# Shaping a minibinder for a thymidylate synthase-like protein

How can a small protein fit a site where oily side chains lie among charges of both signs? Covering nonpolar surface is favorable, but taking water from a charged group is costly unless a partner replaces it. Here the target is a thymidylate synthase/dCMP hydroxymethylase domain-containing protein, and the binder has 67 residues and three helices.

Target sequence: MKTIKDIRDEFVLKLSNEEYVVDKTGVKTIEIVGAQFKADQDVIFGTLNTEYAERELAWYKSQSLSVNDIPEPVPEIWKKVASTTGMINSNYGWCIWSKDNYSQFENVLRELITNPDSRRAQMIYTRPSIWVDYNKEGMSDFICTTAVQYFIRENRLVTYVTMRSGDAVFGYKNDVFWQKYVADIISRRLGIICGDVIWNVASLHVYERHFYLVKDYGTRI

Starting binder: DEDFDEQVAIVKEKLKANGGKVKSFDDLMEWLQSASGVFHNENLQAFFKKMEDNFDELVARARREMR

Predicted complex (target, then binder):
Amino acid sequence: MKTIKDIRDEFVLKLSNEEYVVDKTGVKTIEIVGAQFKADQDVIFGTLNTEYAERELAWYKSQSLSVNDIPEPVPEIWKKVASTTGMINSNYGWCIWSKDNYSQFENVLRELITNPDSRRAQMIYTRPSIWVDYNKEGMSDFICTTAVQYFIRENRLVTYVTMRSGDAVFGYKNDVFWQKYVADIISRRLGIICGDVIWNVASLHVYERHFYLVKDYGTRI
Amino acid sequence: DEDFDEQVAIVKEKLKANGGKVKSFDDLMEWLQSASGVFHNENLQAFFKKMEDNFDELVARARREMR
Repeated sequence: MKTIKDIRDEFVLKLSNEEYVVDKTGVKTIEIVGAQFKADQDVIFGTLNTEYAERELAWYKSQSLSVNDIPEPVPEIWKKVASTTGMINSNYGWCIWSKDNYSQFENVLRELITNPDSRRAQMIYTRPSIWVDYNKEGMSDFICTTAVQYFIRENRLVTYVTMRSGDAVFGYKNDVFWQKYVADIISRRLGIICGDVIWNVASLHVYERHFYLVKDYGTRI
Repeated sequence: DEDFDEQVAIVKEKLKANGGKVKSFDDLMEWLQSASGVFHNENLQAFFKKMEDNFDELVARARREMR
């Protein structure tokens, strides 16, 4: 299975070969379609901002879809993505814990307890209605996480994350921080070791403003 | 345009939070990521590109409006 190092090396090669893909907004990228790898490091490129990751986690724990529940002042950039009433879709805590989404965390935990060999212990983050909800009343939020499935194999918790889209620099490090948090809770509730986190991204990409990070890595190897 | 005014507002937030300092577009983006968490939203990337392209003008406008 590929590792973070393998993914870094693939991006170095794509950048050196000028294998650009222009995203829907006209911004140049390098991209791996169908990237599957072990999330064996906390970052692909850049550095983890633990303070921000903890703030995002706290917001997920609130399960609030409203930016107005963020402590004042509300950052201007949140207003850019939120609906005219301050709503967004991508509170991942709401996705997995809320009763509105059928308390998926508890259902998955119960499934793994009663059927340790399960192949259906999946938390579903996105929804068919996202095609309507993503831009509802001025919102700009098409949920990036599709689903996360959990396995018990060799007495270890294996986490399988599926995403439609992932920014390799800022998106990955915050999303893996979240997924490792959830996996840690599940493994402790089950009394087993937290095993591998597998990352499966339909479009893993680096935006051109971050190409310098790829180049810097490539000059060290 | 409307994006420009919103971008000036973001620069003003950075200036207020950091004692009137913004060193570069990269400094602004690192701060924005730590403050807001929406940085990876794919629909914002053109918005960020415009901020990069207009950075000096945005900073100048923000400083004028804060006097």

Every structure, and every verdict on whether binding rises, falls or holds, is computed rather than measured. All substitutions are in the binder, and each mutant is built on the running best, initially the starting design.

## Mutant 1: alanine 9 to glutamine

Ala9, in helix 1, rests against target Glu76. Does glutamine cost us any binding?

Result: No, predicted binding roughly holds. Gln9 finds no steady partner, suggesting that the alanine contact matters little. The starting design stays.

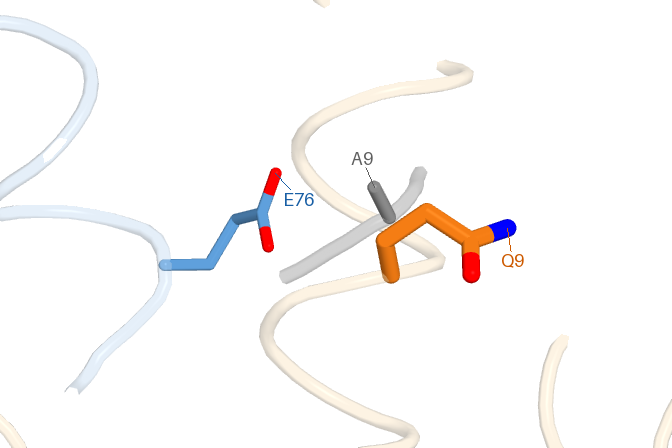
Alanine 9 (gray, old) to glutamine (orange, new), with target Glu76 (blue). Only one of the repeated predictions is pictured each time, with dashes for its possible hydrogen bonds; the text counts only contacts that most of the models share.

## Mutant 2: glutamate 6 to leucine

Glu6, in helix 1, forms a salt bridge with target Lys80. Does this mutant bind less or more avidly than the running best?

Result: More avidly, by prediction, and it becomes the running best. Leu6 lies against target Glu76, Lys79 and Lys80. Charged side chains have hydrocarbon stems, and covering these may be worth more than an exposed salt bridge.

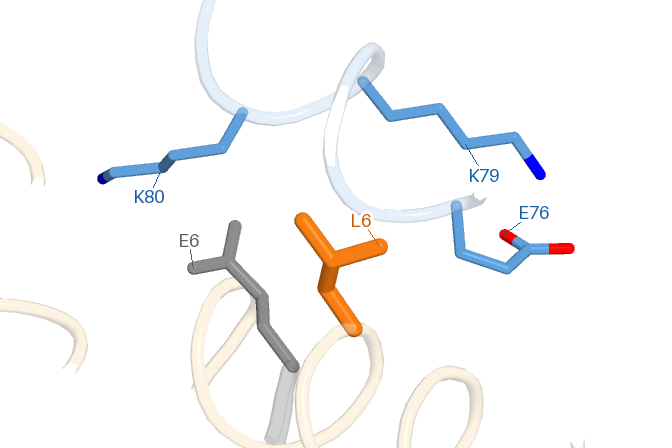
Glutamate 6 to leucine, with target Glu76, Lys79 and Lys80.

## Mutant 3: isoleucine 10 to lysine

Ile10, in helix 1, touches target Glu76 and Ile77. How does this mutant compare with the running best?

Result: It is predicted to bind far more weakly, and is dropped. No reliable pose emerges, perhaps because lysine brings a charge against nonpolar target Ile77.

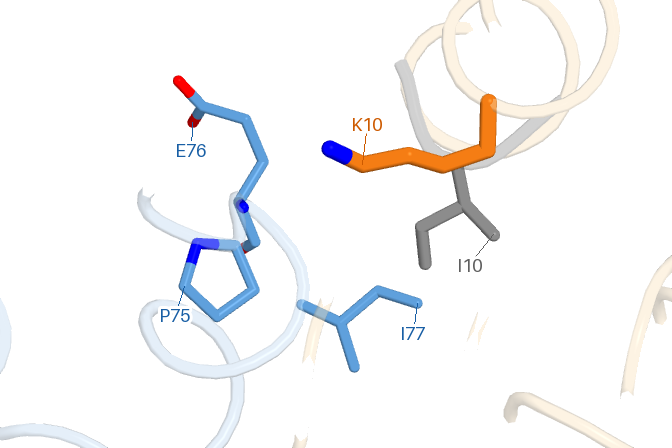
Isoleucine 10 to lysine, with target Pro75, Glu76 and Ile77.

## Mutant 4: glutamate 13 to lysine, serine 34 to glutamine, glutamine 45 to leucine, phenylalanine 47 to aspartate

Glu13 (helix 1) meets target Pro75 and Glu76, and the Ser34 backbone (helix 2) hydrogen-bonds to target Asn49. In helix 3, Gln45 touches target Tyr207, and Phe47 covers target Ile77 and Lys80. Does this mutant at least match the running best?

Result: No, it falls far short in prediction and is discarded. The model cannot place it reliably. Aspartate beside target Ile77 is one suspect, but no substitution is isolated.

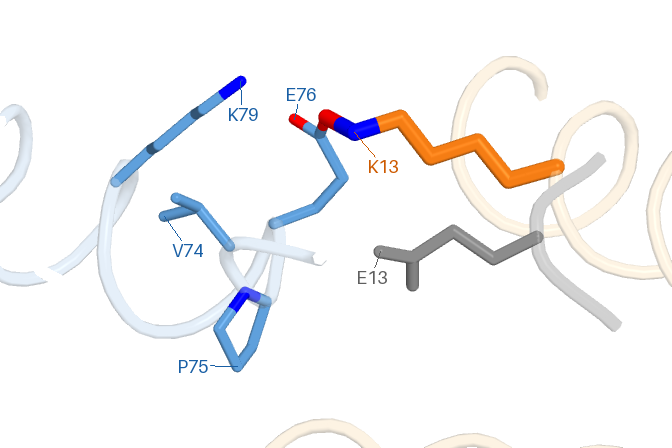
Glutamate 13 to lysine, with target Pro75 and Glu76.

## Mutant 5: glutamine 33 to aspartate, phenylalanine 39 to proline, glutamate 42 to aspartate

Gln33 (helix 2) and Phe39 (the following loop) touch target Phe170, while Glu42 (helix 3) pairs with target Arg164. Do these substitutions weaken binding?

Result: No, they strengthen predicted binding, and all carry forward. Asp33 hydrogen-bonds to target His210 and, through its backbone, Lys173. Pro39 meets target Ile77, Trp78 and Val81, and Asp42 hydrogen-bonds to target Tyr207. Proline may also stiffen the loop, but the credit cannot be divided.

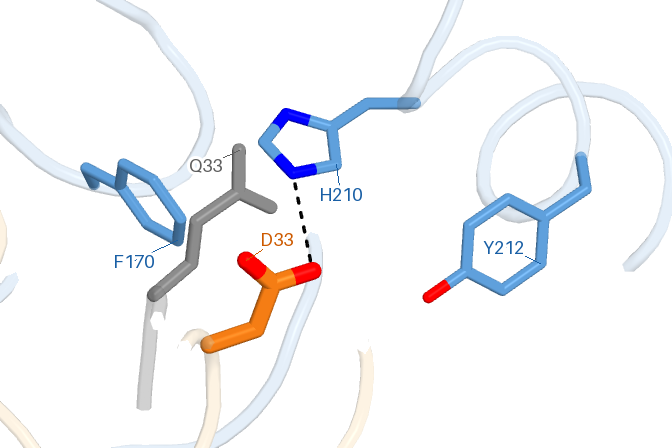
Glutamine 33 to aspartate, with target Phe170, His210 and Tyr212.

## Mutant 6: phenylalanine 25 to leucine, methionine 29 to arginine, glutamine 45 to aspartate, alanine 46 to glycine

Phe25 and Met29 (helix 2) lean on target Arg209. Gln45 touches target Val27 and Tyr207, and neighboring Ala46 grazes target Thr25. Do these changes cost any binding?

Result: Yes, predicted binding falls, so none is kept. Leu25 loses contact and Arg29 shifts to target Tyr212. Asp45 pairs with target Arg209 but also approaches target Asp23, so repulsion may contribute.

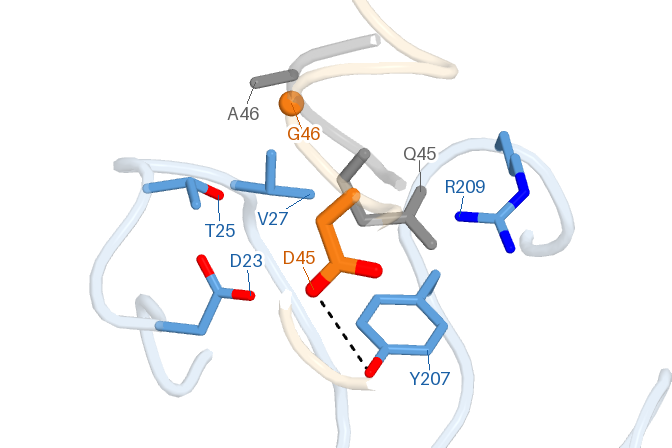
Glutamine 45 to aspartate and alanine 46 to glycine, with target Asp23, Thr25 and Arg209.

## Mutant 7: aspartate 3 to valine, glutamate 13 to arginine, aspartate 33 to leucine

Asp3 (helix 1) pairs with target Lys80. Glu13 hydrogen-bonds to the backbone of target Glu76, and Asp33 to target His210. Is binding less or more avid?

Result: Far less avid, by prediction, and the running best stays. There is no dependable pose, so the lost polar contacts are only a possible cause.

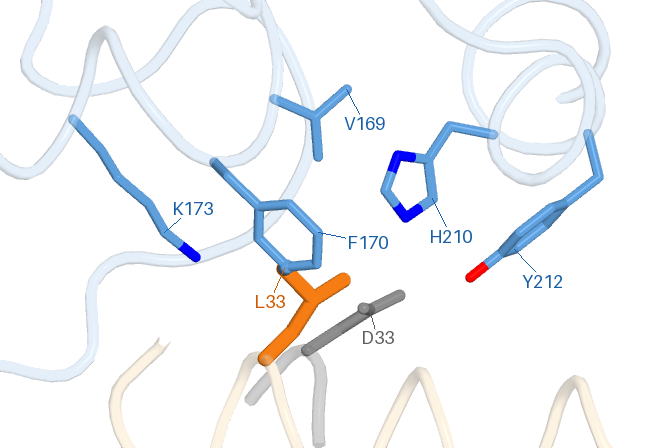
Aspartate 33 to leucine, with target Phe170, Lys173 and His210.

## Mutant 8: phenylalanine 47 to glutamine

Phe47 covers target Ile77 and Lys80. How does the glutamine mutant bind by comparison?

Result: Far more weakly in the model, so phenylalanine stays. Gln47 still reaches target Lys80 but loses Ile77. As the only substitution, it suggests that nonpolar cover here matters greatly.

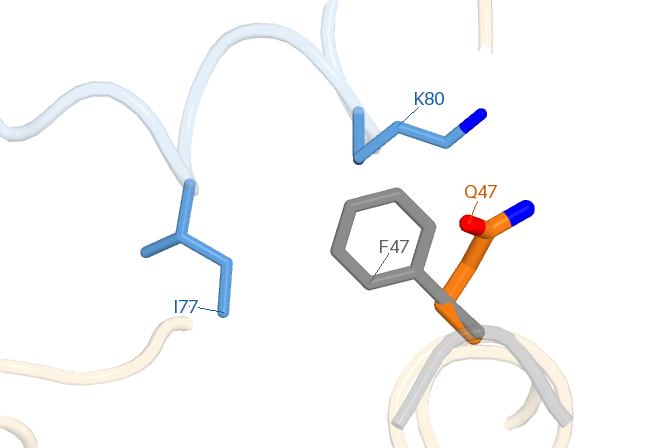
Phenylalanine 47 to glutamine, with target Ile77 and Lys80.

## Mutant 9: aspartate 3 to isoleucine, glutamate 13 to lysine, valine 38 to methionine, glutamine 45 to valine

Asp3 and Glu13 engage target Lys80 and Glu76, respectively. Loop residue Val38 touches target Ile77 and Phe170, and Gln45 meets target Val27 and Tyr207. Does this mutant clear the bar set by the running best?

Result: No, it is predicted to fall far short and is dropped. Met38 and Val45 keep the old contacts, but Ile3 and Leu6 lose target Lys80. Lys13 gains a salt bridge to target Glu76 while giving up the backbone hydrogen bond, possibly a poor trade.

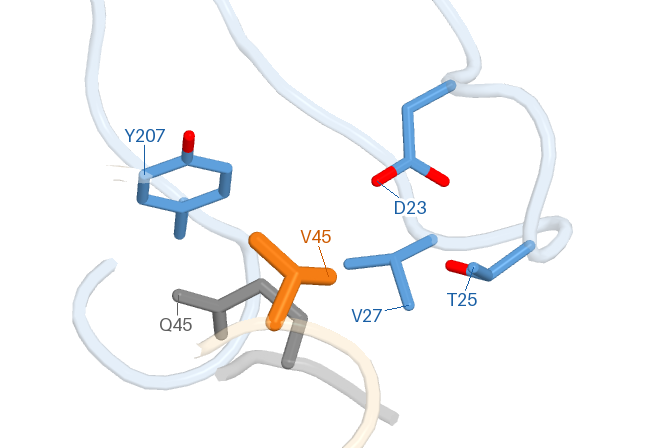
Glutamine 45 to valine, with target Val27 and Tyr207.

## Mutant 10: valine 38 to leucine, histidine 40 to glycine, glutamate 65 to glutamine

Val38 touches target Ile77 and Phe170. His40, also in the loop, lies against target Cys144 and Ser165 through Asp167, hydrogen-bonding to target His205 and the Asp167 backbone. Glu65 (helix 3) has no steady partner. Is binding weakened?

Result: No, predicted binding looks about the same, and the running best stays. Leu38 adds target Trp78, Gly40 only grazes the target, and Gln65 remains free. Either histidine contributes little or another substitution compensates.

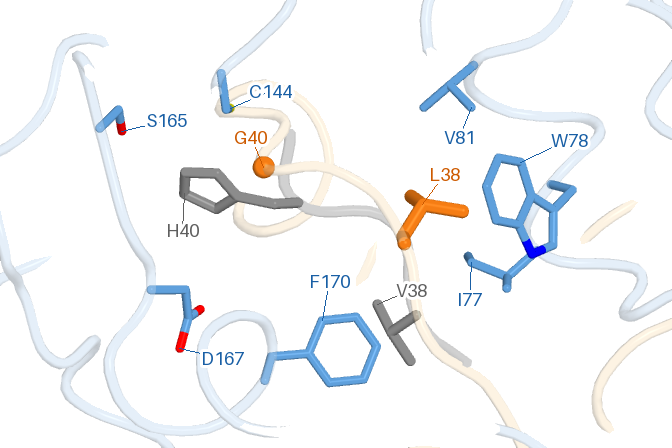
Histidine 40 to glycine and valine 38 to leucine, with target Ile77, Trp78 and Asp167.

## Mutant 11: aspartate 26 to glutamine, serine 34 to tryptophan, valine 38 to leucine, histidine 40 to glycine

In helix 2, Asp26 grazes target Arg209 and the Ser34 backbone bonds to target Asn49. Val38 and His40 sit as just described. Is there a cost in binding?

Result: No, predicted binding improves, making this the running best. Gln26 reaches target Tyr212, and Trp34 lies against target Asn49, keeping the backbone bond. Leu38 retains valine's partners, while Gly40 scarcely makes contact. Those loop substitutions also occur in neutral mutant 10, so the gain probably involves position 26, 34 or both.

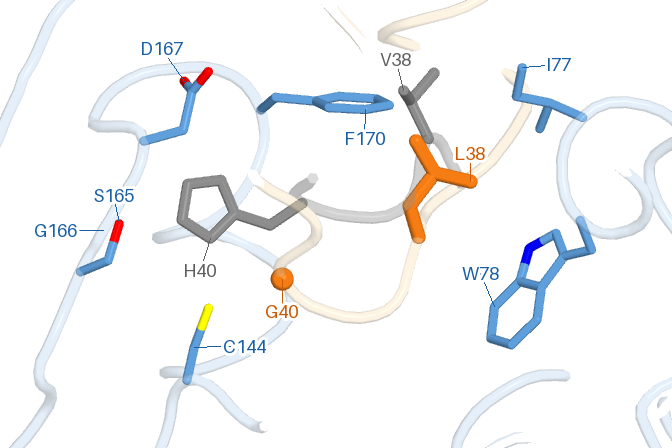
Histidine 40 to glycine and valine 38 to leucine, with target Ile77, Cys144 and Phe170.

## Mutant 12: glutamate 30 to tryptophan, tryptophan 34 to asparagine, serine 36 to leucine, glycine 40 to glutamine

In helix 2, Glu30, Trp34 and Ser36 meet target Tyr212, Asn49 and Pro75, respectively. Gly40 grazes target Cys144 and Arg164. Does this mutant bind less or more avidly?

Result: Far less avidly, as computed, and it is discarded. Gln40 bonds to target Asp175 and the Leu36 backbone to target Arg55, but Trp30 has no steady partner and Asn34 keeps only its backbone bond. Binder Gly37 loses backbone bonds to target Tyr52 and Trp78, suggesting a disturbed fit.

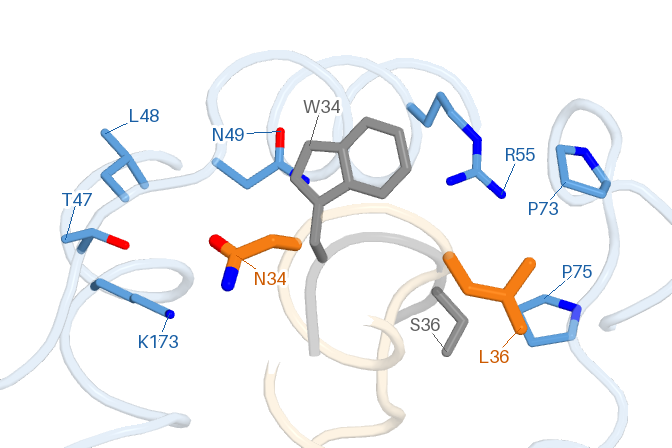
Serine 36 to leucine and tryptophan 34 to asparagine, with target Asn49, Arg55 and Pro75, the old binder overlaid on the new pose.

## Mutant 13: glutamate 2 to lysine, alanine 35 to valine, asparagine 43 to serine, alanine 46 to glycine

Glu2 (helix 1) has no steady partner, and Ala35 (helix 2) skims target Asn49, Tyr52 and Arg55. In helix 3, Asn43 hydrogen-bonds to target Ser140 and Ala46 grazes target Thr25. How does binding compare?

Result: It is predicted to be tighter, and all the substitutions carry forward. Val35 rests on target Pro75, its backbone bonding to target Arg55. Lys2, Ser43 and Gly46 make little or no contact, so valine is a plausible but unproven contributor.

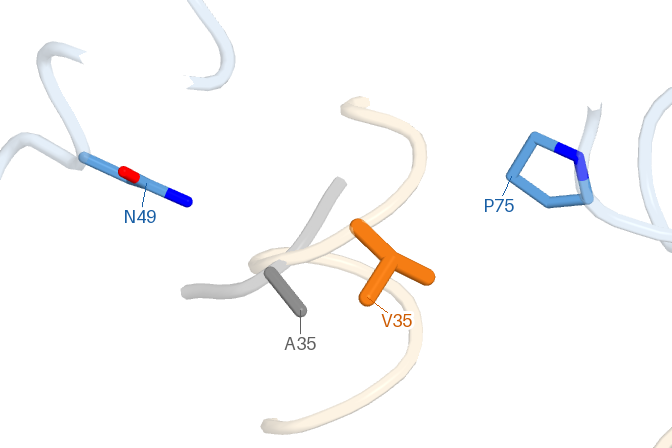
Alanine 35 to valine, with target Asn49 and Pro75.

## Mutant 14: tryptophan 34 to serine, leucine 38 to alanine, aspartate 42 to glutamate, glutamine 45 to aspartate

Trp34 touches target Asn49, and Leu38 now covers target Ile77, Trp78 and Val81. Asp42 engages target Arg164 and Ser165, while Gln45 meets target Tyr207 and Arg209. Is this mutant at least as good as the running best?

Result: No, it falls short in prediction and is dropped. Ser34 and Ala38 cover less, Glu42 loses target Ser165, and Asp45 again approaches target Asp23. Lost packing and repulsion may both contribute.

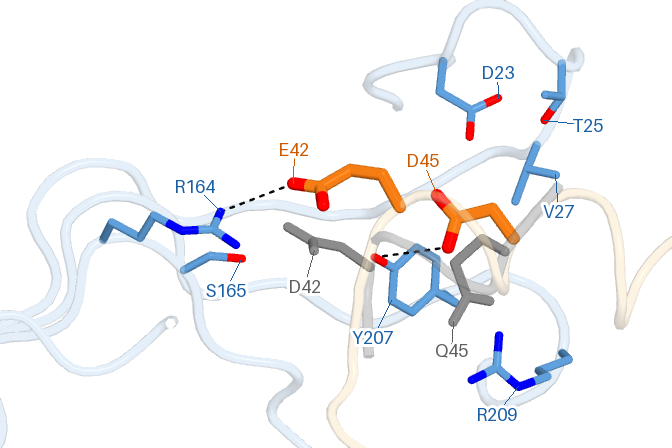
Glutamine 45 to aspartate and aspartate 42 to glutamate, with target Asp23, Arg164 and Tyr207.

## Mutant 15: aspartate 3 to proline, glutamate 13 to lysine, glutamate 30 to aspartate, leucine 44 to arginine

Asp3 pairs with target Lys80, and Glu13 bonds to the backbone of target Glu76. Glu30 now meets target Phe170 and His210, and Leu44 (helix 3) covers target Lys80 and Val81. Do these changes weaken binding?

Result: Yes, greatly, by prediction, and none is kept. Lys13 pairs with target Glu76 and Asp30 bonds to target Tyr212, but Pro3 and Arg44 lose target Lys80. Binder Phe47 also slips off target Ile77, which may matter as in mutant 8.

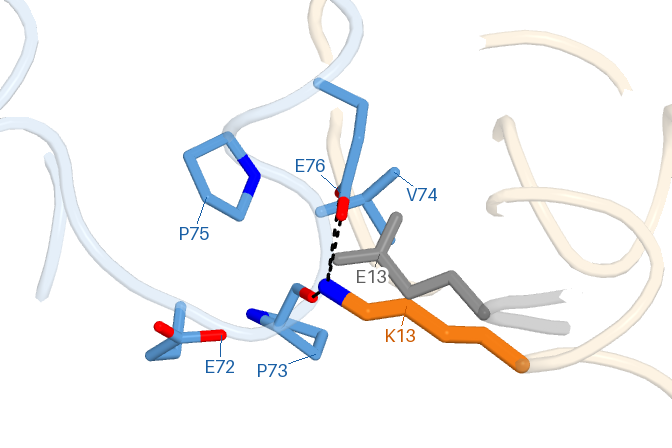
Glutamate 13 to lysine, with target Pro73, Pro75 and Glu76.

## Mutant 16: glutamate 30 to aspartate, leucine 32 to valine, leucine 38 to phenylalanine, phenylalanine 47 to valine

Glu30 meets target Phe170 and His210, while Leu32 (helix 2), Leu38 and Phe47 converge on target Ile77. Do these substitutions cost anything?

Result: Yes, much predicted binding is lost, and the running best stays. Asp30 shifts to target Tyr212, and Val32, Phe38 and Val47 all miss target Ile77. Nonpolar character seems insufficient without suitable shape.

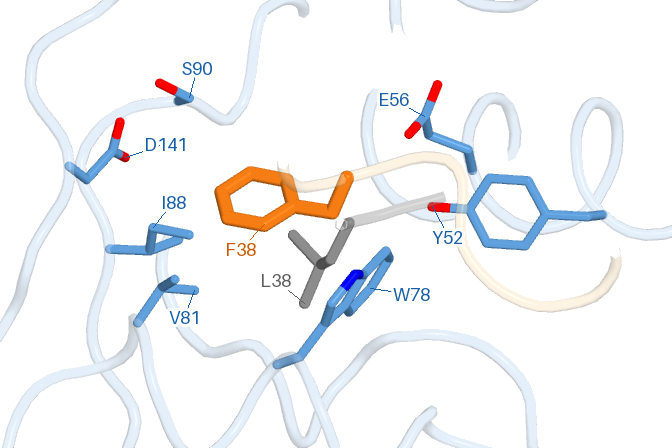
Leucine 38 to phenylalanine, with target Trp78 and Val81.

## Mutant 17: isoleucine 10 to histidine, leucine 38 to glutamate, proline 39 to lysine, phenylalanine 47 to tryptophan

Ile10, Leu38 and Phe47 touch target Ile77, and Pro39 now rests on target Phe170. Is binding less or more avid?

Result: Far less avid in the model, so the mutant is discarded. The pose shifts. His10 keeps the old partners and Lys39 pairs with target Glu56, but Glu38 nears target Asp175 and Trp47 misses target Ile77. Charges in the loop may disrupt its nonpolar fit.

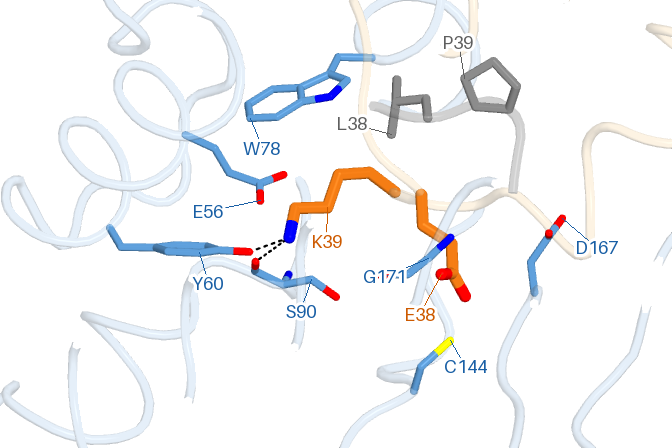
Leucine 38 to glutamate and proline 39 to lysine, with target Glu56, Tyr60 and Trp78.

## What this target wants from a binder

The overall best is mutant 13, which inherits the substitutions of mutants 2, 5 and 11. It is predicted to bind far better than the start, with a confidently modelled interface.

Final binder: DKDFDLQVAIVKEKLKANGGKVKSFQDLMEWLDWVSGLPGNDSLQGFFKKMEDNFDELVARARREMR

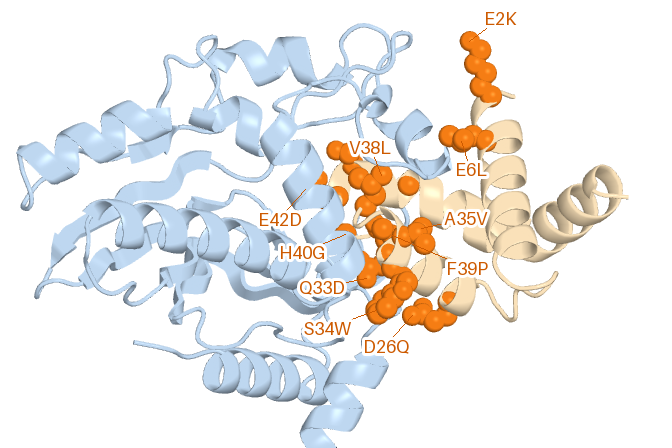
The final complex, with the target pale blue, the binder pale orange and changed side chains as orange spheres.

The predictions favor close nonpolar cover of target Ile77, Trp78 and Val81 by binder Ile10, Leu32, Leu38, Leu44, Phe47 and Phe48. Single substitutions support Ile10 and Phe47 most directly, and favor leucine at position 6 against the stems of charged target residues.

Evidence from grouped substitutions is less certain. It favors binder Trp34, Val35 and Pro39 for packing, acids at 3, 33 and 42 facing target Lys80, Lys173 and Arg164, and Glu13 for its bond to the target backbone, despite the like charge nearby.

The predictions disfavor lysine at binder position 10 and glutamine at 47. With less certainty, they also argue against a positive charge at 13, aspartate at 45 near target Asp23, and nonpolar replacements that uncover target Ile77.